# Nanobody designs against a bacterial 2Fe-2S ferredoxin-type domain-containing protein

Target sequence: MPIVTLMPSGRFIEVPSGTLLFDAACRAGLPVASSCSAEAVCGKCVMKIQSGMEKLSAPTEHEKRLLLRDKREASERISCMVRLYGDCTVSTSYW

Starting nanobody, numbered sequentially along the chain: QVQLVESGGGSVQAGGSLRLSCAASGVTDRIHLEGWFRQAPGKQREFVAAIIIRNGNTYYADSVKGRFTITRDNAKNTMYLQMDSLKPEDTAVYYCNAKVLVSHEEQEDYWGQGTQVTVSS

The predicted pose of the binder on its target:
């Protein structure tokens, strides 16, 4: 089962493969910025992928457009649109 | 069930270097994450650096990035913090930490006793 590590807090959680990254962070007990009941409308649930990007679902064209629209960095993903299939480390400024 | 022992602290002039060590013993096979934290008098403990045991990936606080390097010798169960270009604001008690996976959603923290680092100008 993949382990998600949430920095800088150091929380981590072991979740089934294919779990939504947003859900993993919430189940680990950390806040995720959103208006997000979280249908990928706002693009506010952005996380920086510190490692394990290759273990995440590929961005859809919709996610790519939101990331480009909001001028997000290459290391950033919209967590409510991302499924994880292996170990990764993610961060936000407010964890 | 995990014991952590720090060493390597001391006094140094600004611009100097120190290397901290943290030896882990006991039931160490479920350690997922090891790291360094520091606490100056009257301040909250703050994150410094971490290393993920499975893959060796590292993460640093912005305030130390480029100056501090965390490494681990897995054969010795010993973690190191190389601190270069030290500044007076780095003065603190440094603690090593190990985070252990207990269950899918549950973790435990183990802490060393702390080692003093003093950087004078």
């Amino acid at each position: 089962m993949p382990i998600v590590t949430l920095m800088p807090s150091g929380r981590f959680i072991e979740v089934p493969s294919g779990t939504l990254l947003f859900d993993a962070a919430c189940r680990a007990g950390l806040p995720v910025a959103s208006s997000c009941s979280a249908e990928a409308v706002c693009g506010k649930c952005v996380m920086k992928i510190q490692s394990g990007m290759e273990k995440l679902s590929a961005p859809t064209e919709h996610e790519k457009r939101l990331l480009l629209r909001d001028k997000r960095e290459a290391s950033e993903r919209i967590s409510c649109m991302v499924r994880l299939y292996g170990d990764c480390t993610v961060s936000t400024s407010y964890w | 069930q995990v014991q952590l022992v720090e060493s390597g602290g001391g006094s140094v002039q600004a611009g100097g270097s120190l290397r901290l060590s943290c030896a882990a013993s006991g039931v160490t096979d479920r350690i997922h994450l090891e790291g360094w934290f520091r606490q100056a008098p009257g301040k909250q403990r703050e994150f410094v650096a971490a290393i993920i045991i499975r893959n060796g990936n590292t993460y640093y606080a912005d305030s130390v990035k480029g100056r501090f390097t965390i490494t681990r010798d897995n054969a010795k169960n010993t973690m190191y913090l190389q601190m270069d270009s030290l500044k007076p604001e780095d003065t603190a008690v440094y603690y090593c930490n190990a985070k252990v996976l207990v269950s899918h959603e549950e973790q435990e923290d183990y802490w060393g006793q702390g080692t003093q680092v003093t950087v004078s100008s």

All structures and outcomes here are model predictions, not experimental measurements.

## E105L and Q107W

Together, E105L and Q107W in the nanobody's CDR3 are predicted to weaken binding severely. Leucine cannot keep Glu105's salt bridge to target Arg27, and tryptophan lacks the amide with which Gln107 hydrogen-bonds to the target backbone at Gly10 and Phe12. The candidate has no reliable modelled position, and the starting design remains the parent sequence.

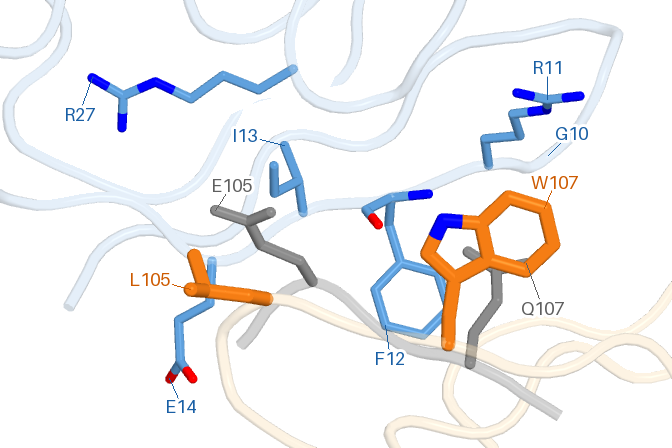
Q107W and E105L near target Gly10, Phe12 and Arg27, with old side chains gray, new ones orange and target residues blue. Here and below, any dashes link polar atoms that lie close in one sampled model; the text follows the consensus of the predictions, so the two can differ.

## V100T and Q107E

The predicted effect of V100T with Q107E is strongly negative, so neither is kept. Val100 only grazes target Phe12. Glutamate preserves Gln107's shape but cannot donate a hydrogen bond to backbone carbonyls, a plausible cause, though the candidate's placement is too uncertain to tell.

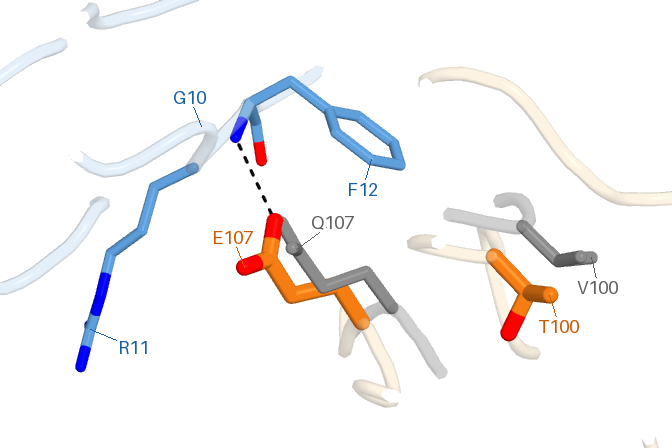
Q107E and V100T beside target Gly10, Arg11 and Phe12.

## H32P, I52L and E105Q

H32P, I52L and E105Q are predicted to be very damaging and are dropped. Proline in CDR1 cannot reproduce His32's hydrogen bond to target Thr5. Leucine reshapes a CDR2 side chain that meets target Thr5 and Thr89, while glutamine removes the charge facing target Arg27. No dependable complex emerges to separate these effects.

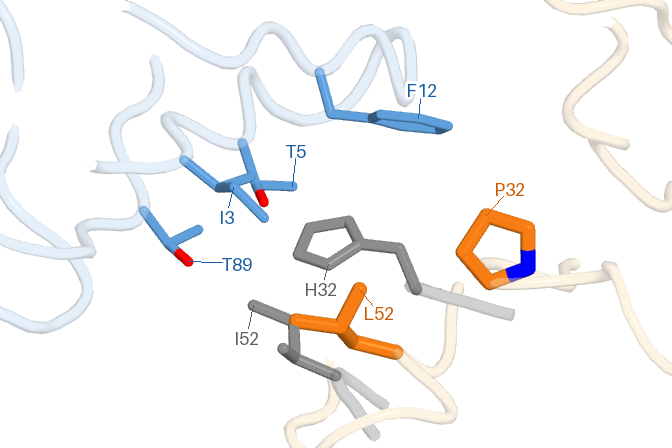
H32P and I52L with target Ile3, Thr5, Phe12 and Thr89.

## L33V, Y59P and H104N

The swaps L33V, Y59P and H104N are predicted to impair binding, leaving the parent sequence unchanged. Leu33 touches target Gly10, Tyr59 lies against target Met7 and Gln50, and His104 meets target Met1 and Glu14. All three replacements are smaller and may cover less surface, but their contacts cannot be established.

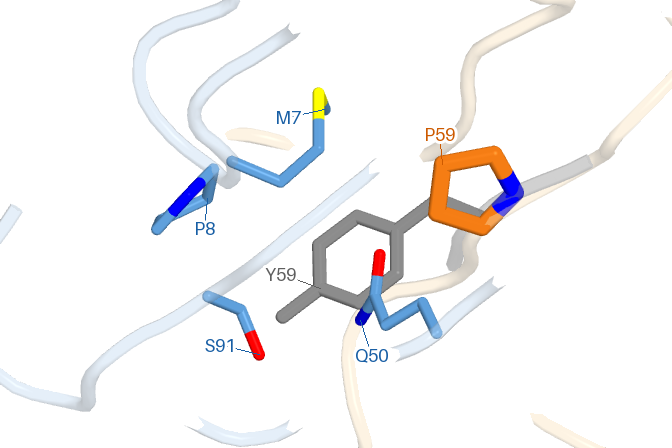
Y59P near target Met7, Pro8 and Gln50.

## R54L and K99R

Combining R54L with K99R is predicted to be very harmful, and both are discarded. Leucine forfeits Arg54's salt bridge to target Asp87. Arginine retains Lys99's charge, but its broader tip might fit poorly against target Gly10 and Phe12. The model cannot place this candidate with confidence.

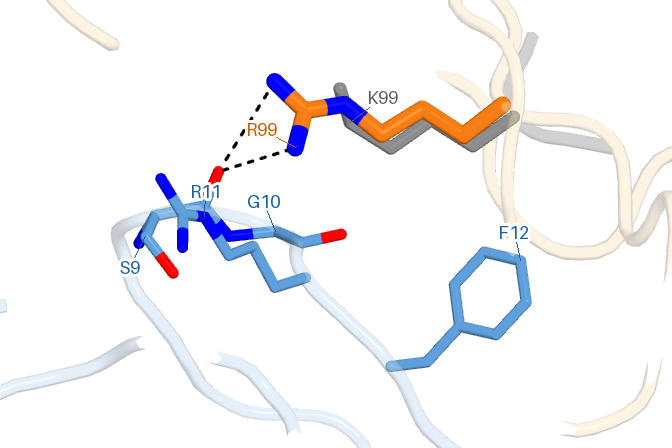
K99R beside target Gly10, Arg11 and Phe12.

## L101Y and E105Y

L101Y with E105Y is predicted to be tolerated, without a gain, so the parent sequence stands. Tyr101 keeps contact with target Phe12 and adds a hydrogen bond to target Glu14, while Tyr105 gives up target Ile13 and Arg27. Elsewhere, Leu33 reaches target Phe12, His32 and Arg54 leave target Ile3, and Asn57 loses its bond to target Ser51. Gains and losses may cancel, and the Arg27 salt bridge appears dispensable in this setting.

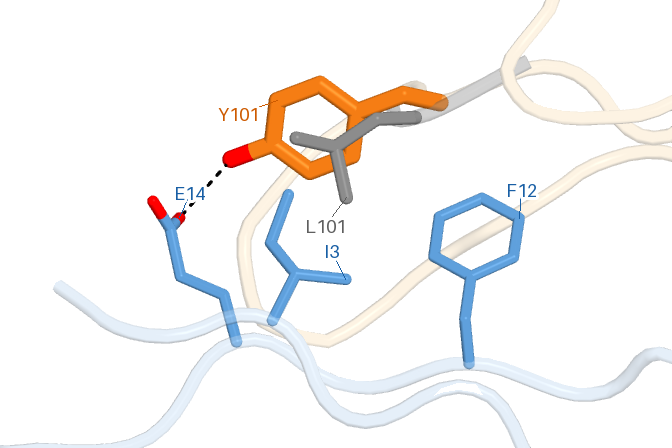
L101Y with target Ile3, Phe12 and Glu14.

## L33I and R54L

Paired, L33I and R54L are predicted to weaken binding and are not adopted. Isoleucine keeps a hydrophobic side chain where Leu33 meets target Gly10, whereas Leu54 offers target Asp87 no countercharge. The lost charge seems the likelier cause, although there is no trustworthy complex to inspect.

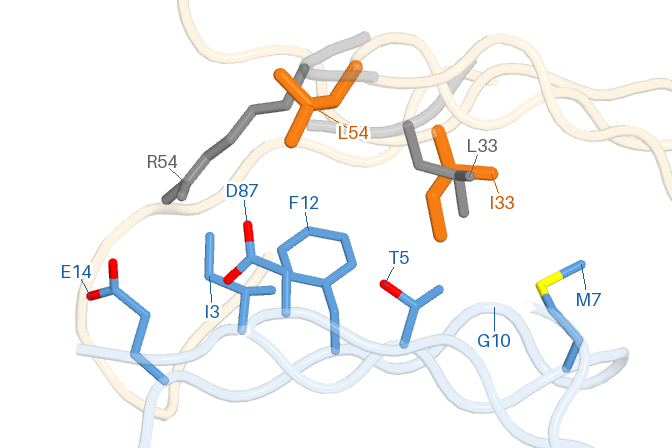
L33I and R54L near target Ile3, Gly10, Phe12 and Asp87.

## Y59V and Q107Y

For Y59V and Q107Y, the predicted effect is negative, and the parent sequence stays. Valine offers target Met7 and Gln50 less surface than Tyr59, and a bulky ring replaces the Gln107 amide that bonds to the target backbone. Either could explain why the candidate finds no clear position.

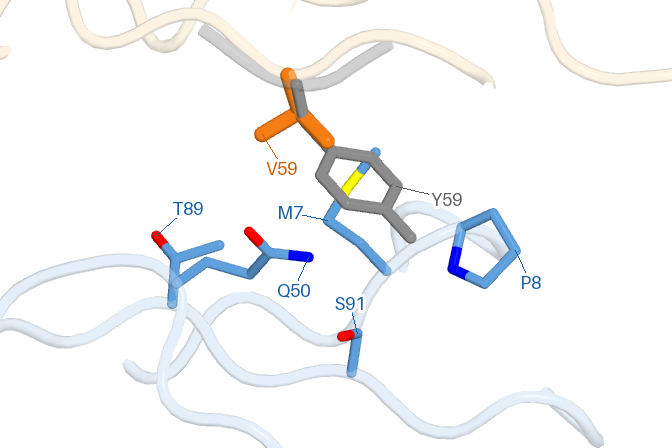
Y59V near target Met7, Gln50 and Thr89.

## H32V and Y59K

H32V plus Y59K is predicted to impair binding greatly and is set aside. Valine cannot supply His32's hydrogen bond to target Thr5, and lysine puts a flexible, charged chain where Tyr59 meets target Met7. Losing both rings may matter, but the modelled arrangement is unreliable.

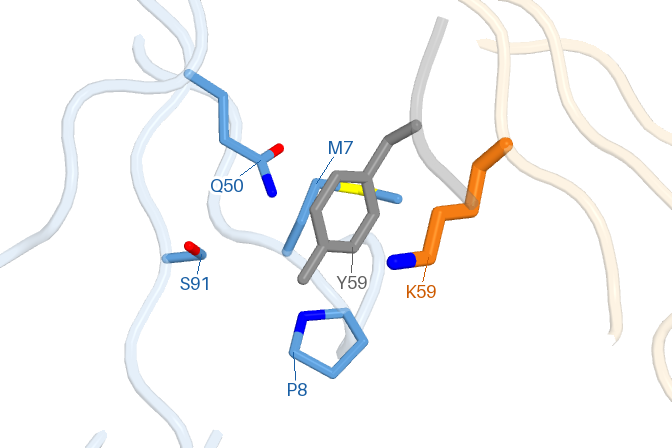
Y59K near target Met7, Pro8 and Gln50.

## H32Y and H104S

H32Y and H104S are predicted to improve binding, and this candidate becomes the parent sequence. Tyr32 keeps the contacts with target Ile3 and Phe12 and the hydrogen bond to target Thr5, and now also rests against Thr5. Ser104 retains the backbone pairing with target Glu14 but loses the additional hydrogen bond and the contact with target Met1. Ile52 also leaves target Thr89. The larger ring at 32 plausibly drives the gain, though it is not tested alone.

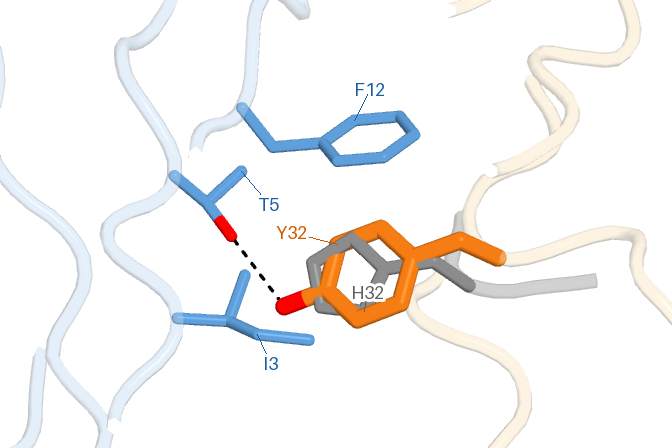
H32Y with target Ile3, Thr5 and Phe12.

## R54D and S104G

R54D with S104G is predicted to be harmful, so neither is carried forward. Asp54 loses target Ile3 and the salt bridge to target Asp87, whose negative charge may now repel it. Gly104 keeps only the backbone bond to target Glu14, showing that this bond needs no side chain in the model. Lys99 also slips away from target Phe12.

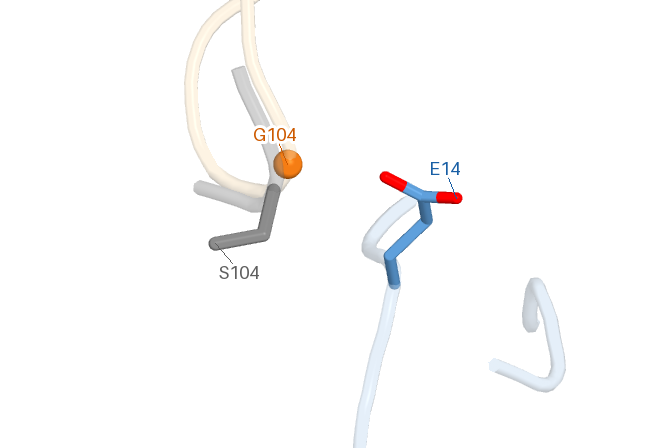
S104G beside target Glu14.

## L33K and Y59A

The predicted effect of L33K and Y59A is sharply negative, and both are dropped. In the current parent sequence, Tyr59 touches target Met7, Gln50 and Thr89 and hydrogen-bonds to target Ser51 and Thr89. Alanine removes its ring and hydroxyl, while Lys33 may bury a charge near target Gly10. No convincing complex results.

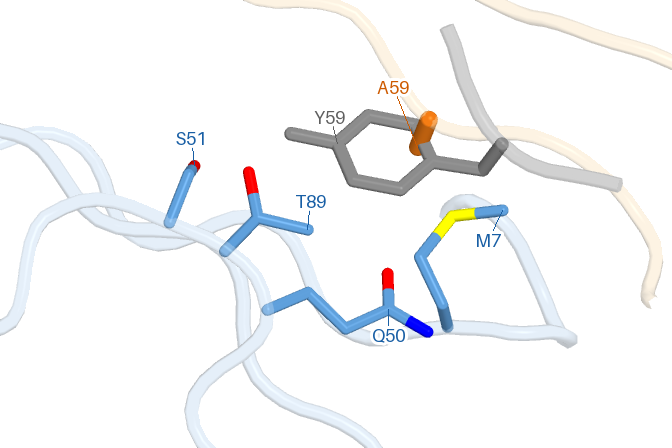
Y59A with target Met7, Gln50, Ser51 and Thr89.

## L33N and R54G

L33N and R54G are predicted to weaken binding substantially, and the parent sequence is retained. Asparagine makes the hydrophobic position facing target Gly10 polar, and glycine removes the side chain that reaches target Ile3 and Asp87. With the placement uncertain, either loss could be responsible.

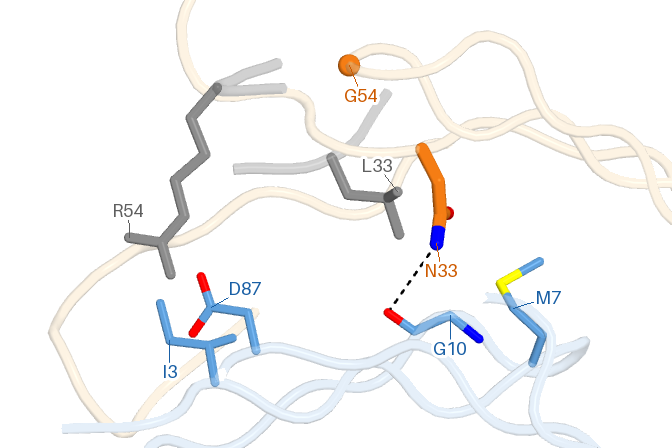
L33N and R54G near target Ile3, Gly10 and Asp87.

## L33I and L101M

L33I together with L101M is predicted to be advantageous, and both enter the parent sequence. Ile33 meets target Phe12, where Leu33 met Gly10. Met101 keeps target Phe12 and extends to target Ile3, which Arg54 no longer touches. Better hydrophobic coverage around Phe12 may explain the gain, and suggests that R54L was the liability in the earlier L33I candidate.

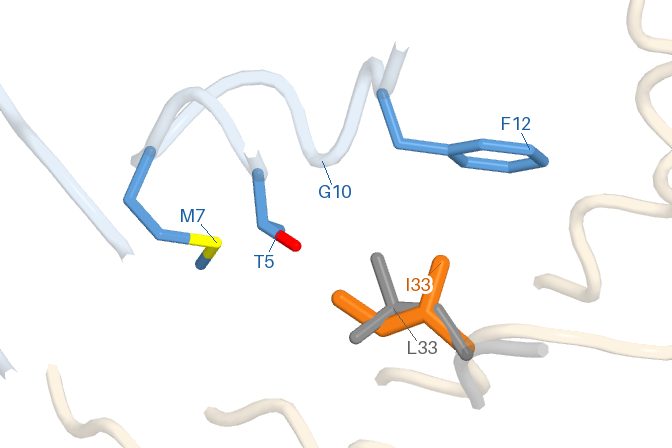
L33I with target Thr5, Met7, Gly10 and Phe12.

## R54G and K99Q

The pair R54G and K99Q is predicted to be highly damaging and is not kept. Glycine cannot form the salt bridge to target Asp87, and glutamine shortens and neutralizes Lys99, which lies along target Gly10, Arg11 and Phe12. The model settles on no clear complex, so their shares are unknown.

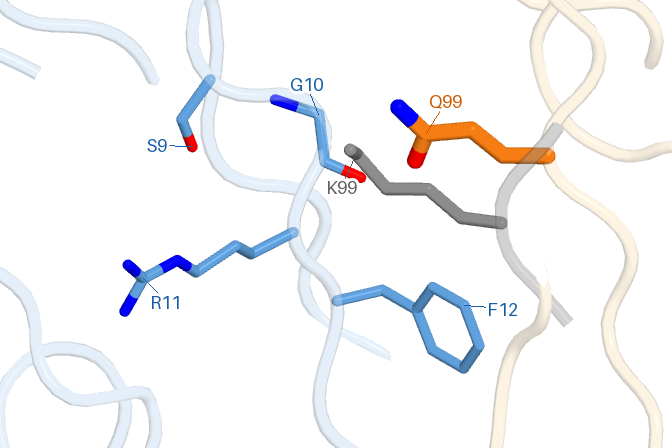
K99Q beside target Gly10, Arg11 and Phe12.

## M101K, S104H and E106Y

M101K, S104H and E106Y are predicted to strengthen binding, giving a new parent sequence. Lys101 leaves target Ile3 but stays against target Phe12 and forms a salt bridge with target Glu14, a good use of a hydrocarbon stem and charged tip. The restored His104 regains target Met1 and the additional hydrogen bond to Glu14. Position 106 makes no lasting contact as either residue. Fuller engagement of Glu14 is a likely explanation, but no swap is isolated.

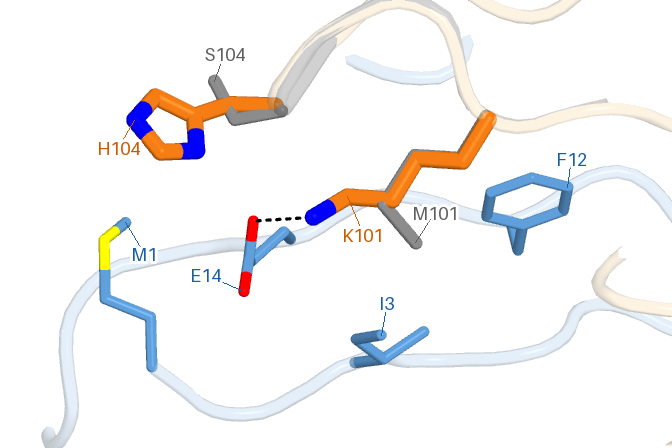
S104H and M101K with target Met1, Ile3, Phe12 and Glu14.

## I33P, I52M and V100R

I33P, I52M and V100R are predicted to impair binding severely, and the parent sequence is unchanged. Proline may distort the backbone where Ile33 meets target Gly10 and Phe12. Methionine alters the shape facing target Thr5, and arginine adds bulk and charge at a position that scarcely reaches target Phe12. The candidate cannot be placed reliably.

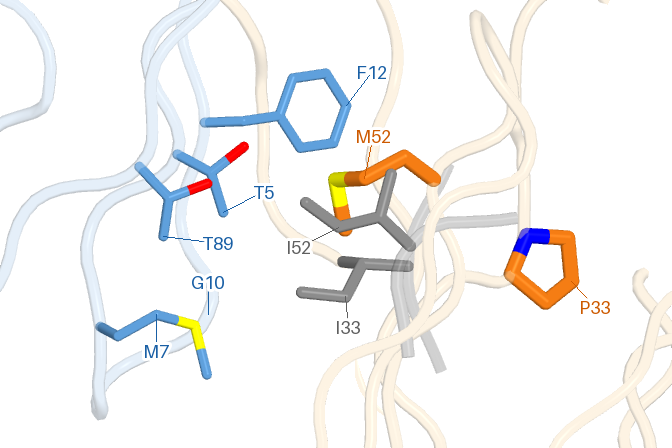
I52M and I33P near target Thr5, Gly10, Phe12 and Thr89.

## The resulting design

The best design carries H32Y, L33I, L101K and E106Y, with His104 restored. It is predicted to bind far better than the starting nanobody, with moderate confidence in the modelled interface.

Final sequence: QVQLVESGGGSVQAGGSLRLSCAASGVTDRIYIEGWFRQAPGKQREFVAAIIIRNGNTYYADSVKGRFTITRDNAKNTMYLQMDSLKPEDTAVYYCNAKVKVSHEYQEDYWGQGTQVTVSS

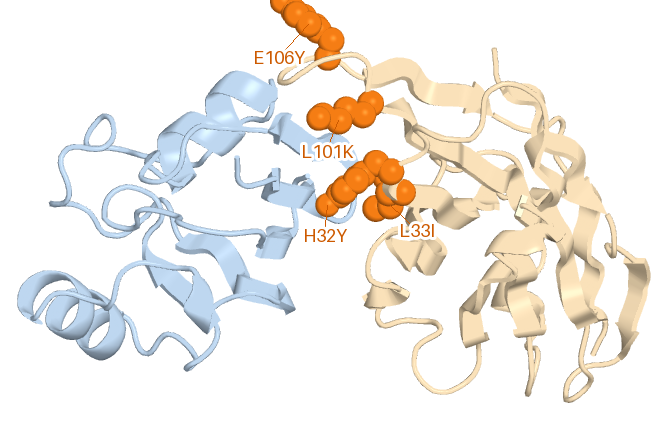
The whole final complex, with the target pale blue, the nanobody pale orange and side chains that differ from the start as orange spheres.

## What this target wants from a binder

The predictions favor covering the target's strand surface around Ile3, Thr5, Gly10 and Phe12. On the nanobody, that means a hydrogen-bonding ring at 32, such as tyrosine, a branched hydrophobic residue at 33, isoleucine at 52 and lysine at 99. Framework Phe47, never varied, covers target Met7 and Pro8.

Around this patch, they favor matched polar partners: Arg54 for target Asp87, Tyr59 for target Ser51 and Thr89, Gln107 for the target backbone at Phe12, and Lys101 with His104 for target Glu14. Position 101 accepts several side chains that reach Phe12, serine can serve at 104, and Glu105's salt bridge to target Arg27 appears negotiable.

The predictions argue against replacing Arg54, Tyr59, Lys99 or Gln107, putting polar residues at 33, and introducing proline at 32, 33 or 59. Every candidate with such a swap is predicted to bind less well, but each carries other swaps too, so these are patterns rather than isolated effects.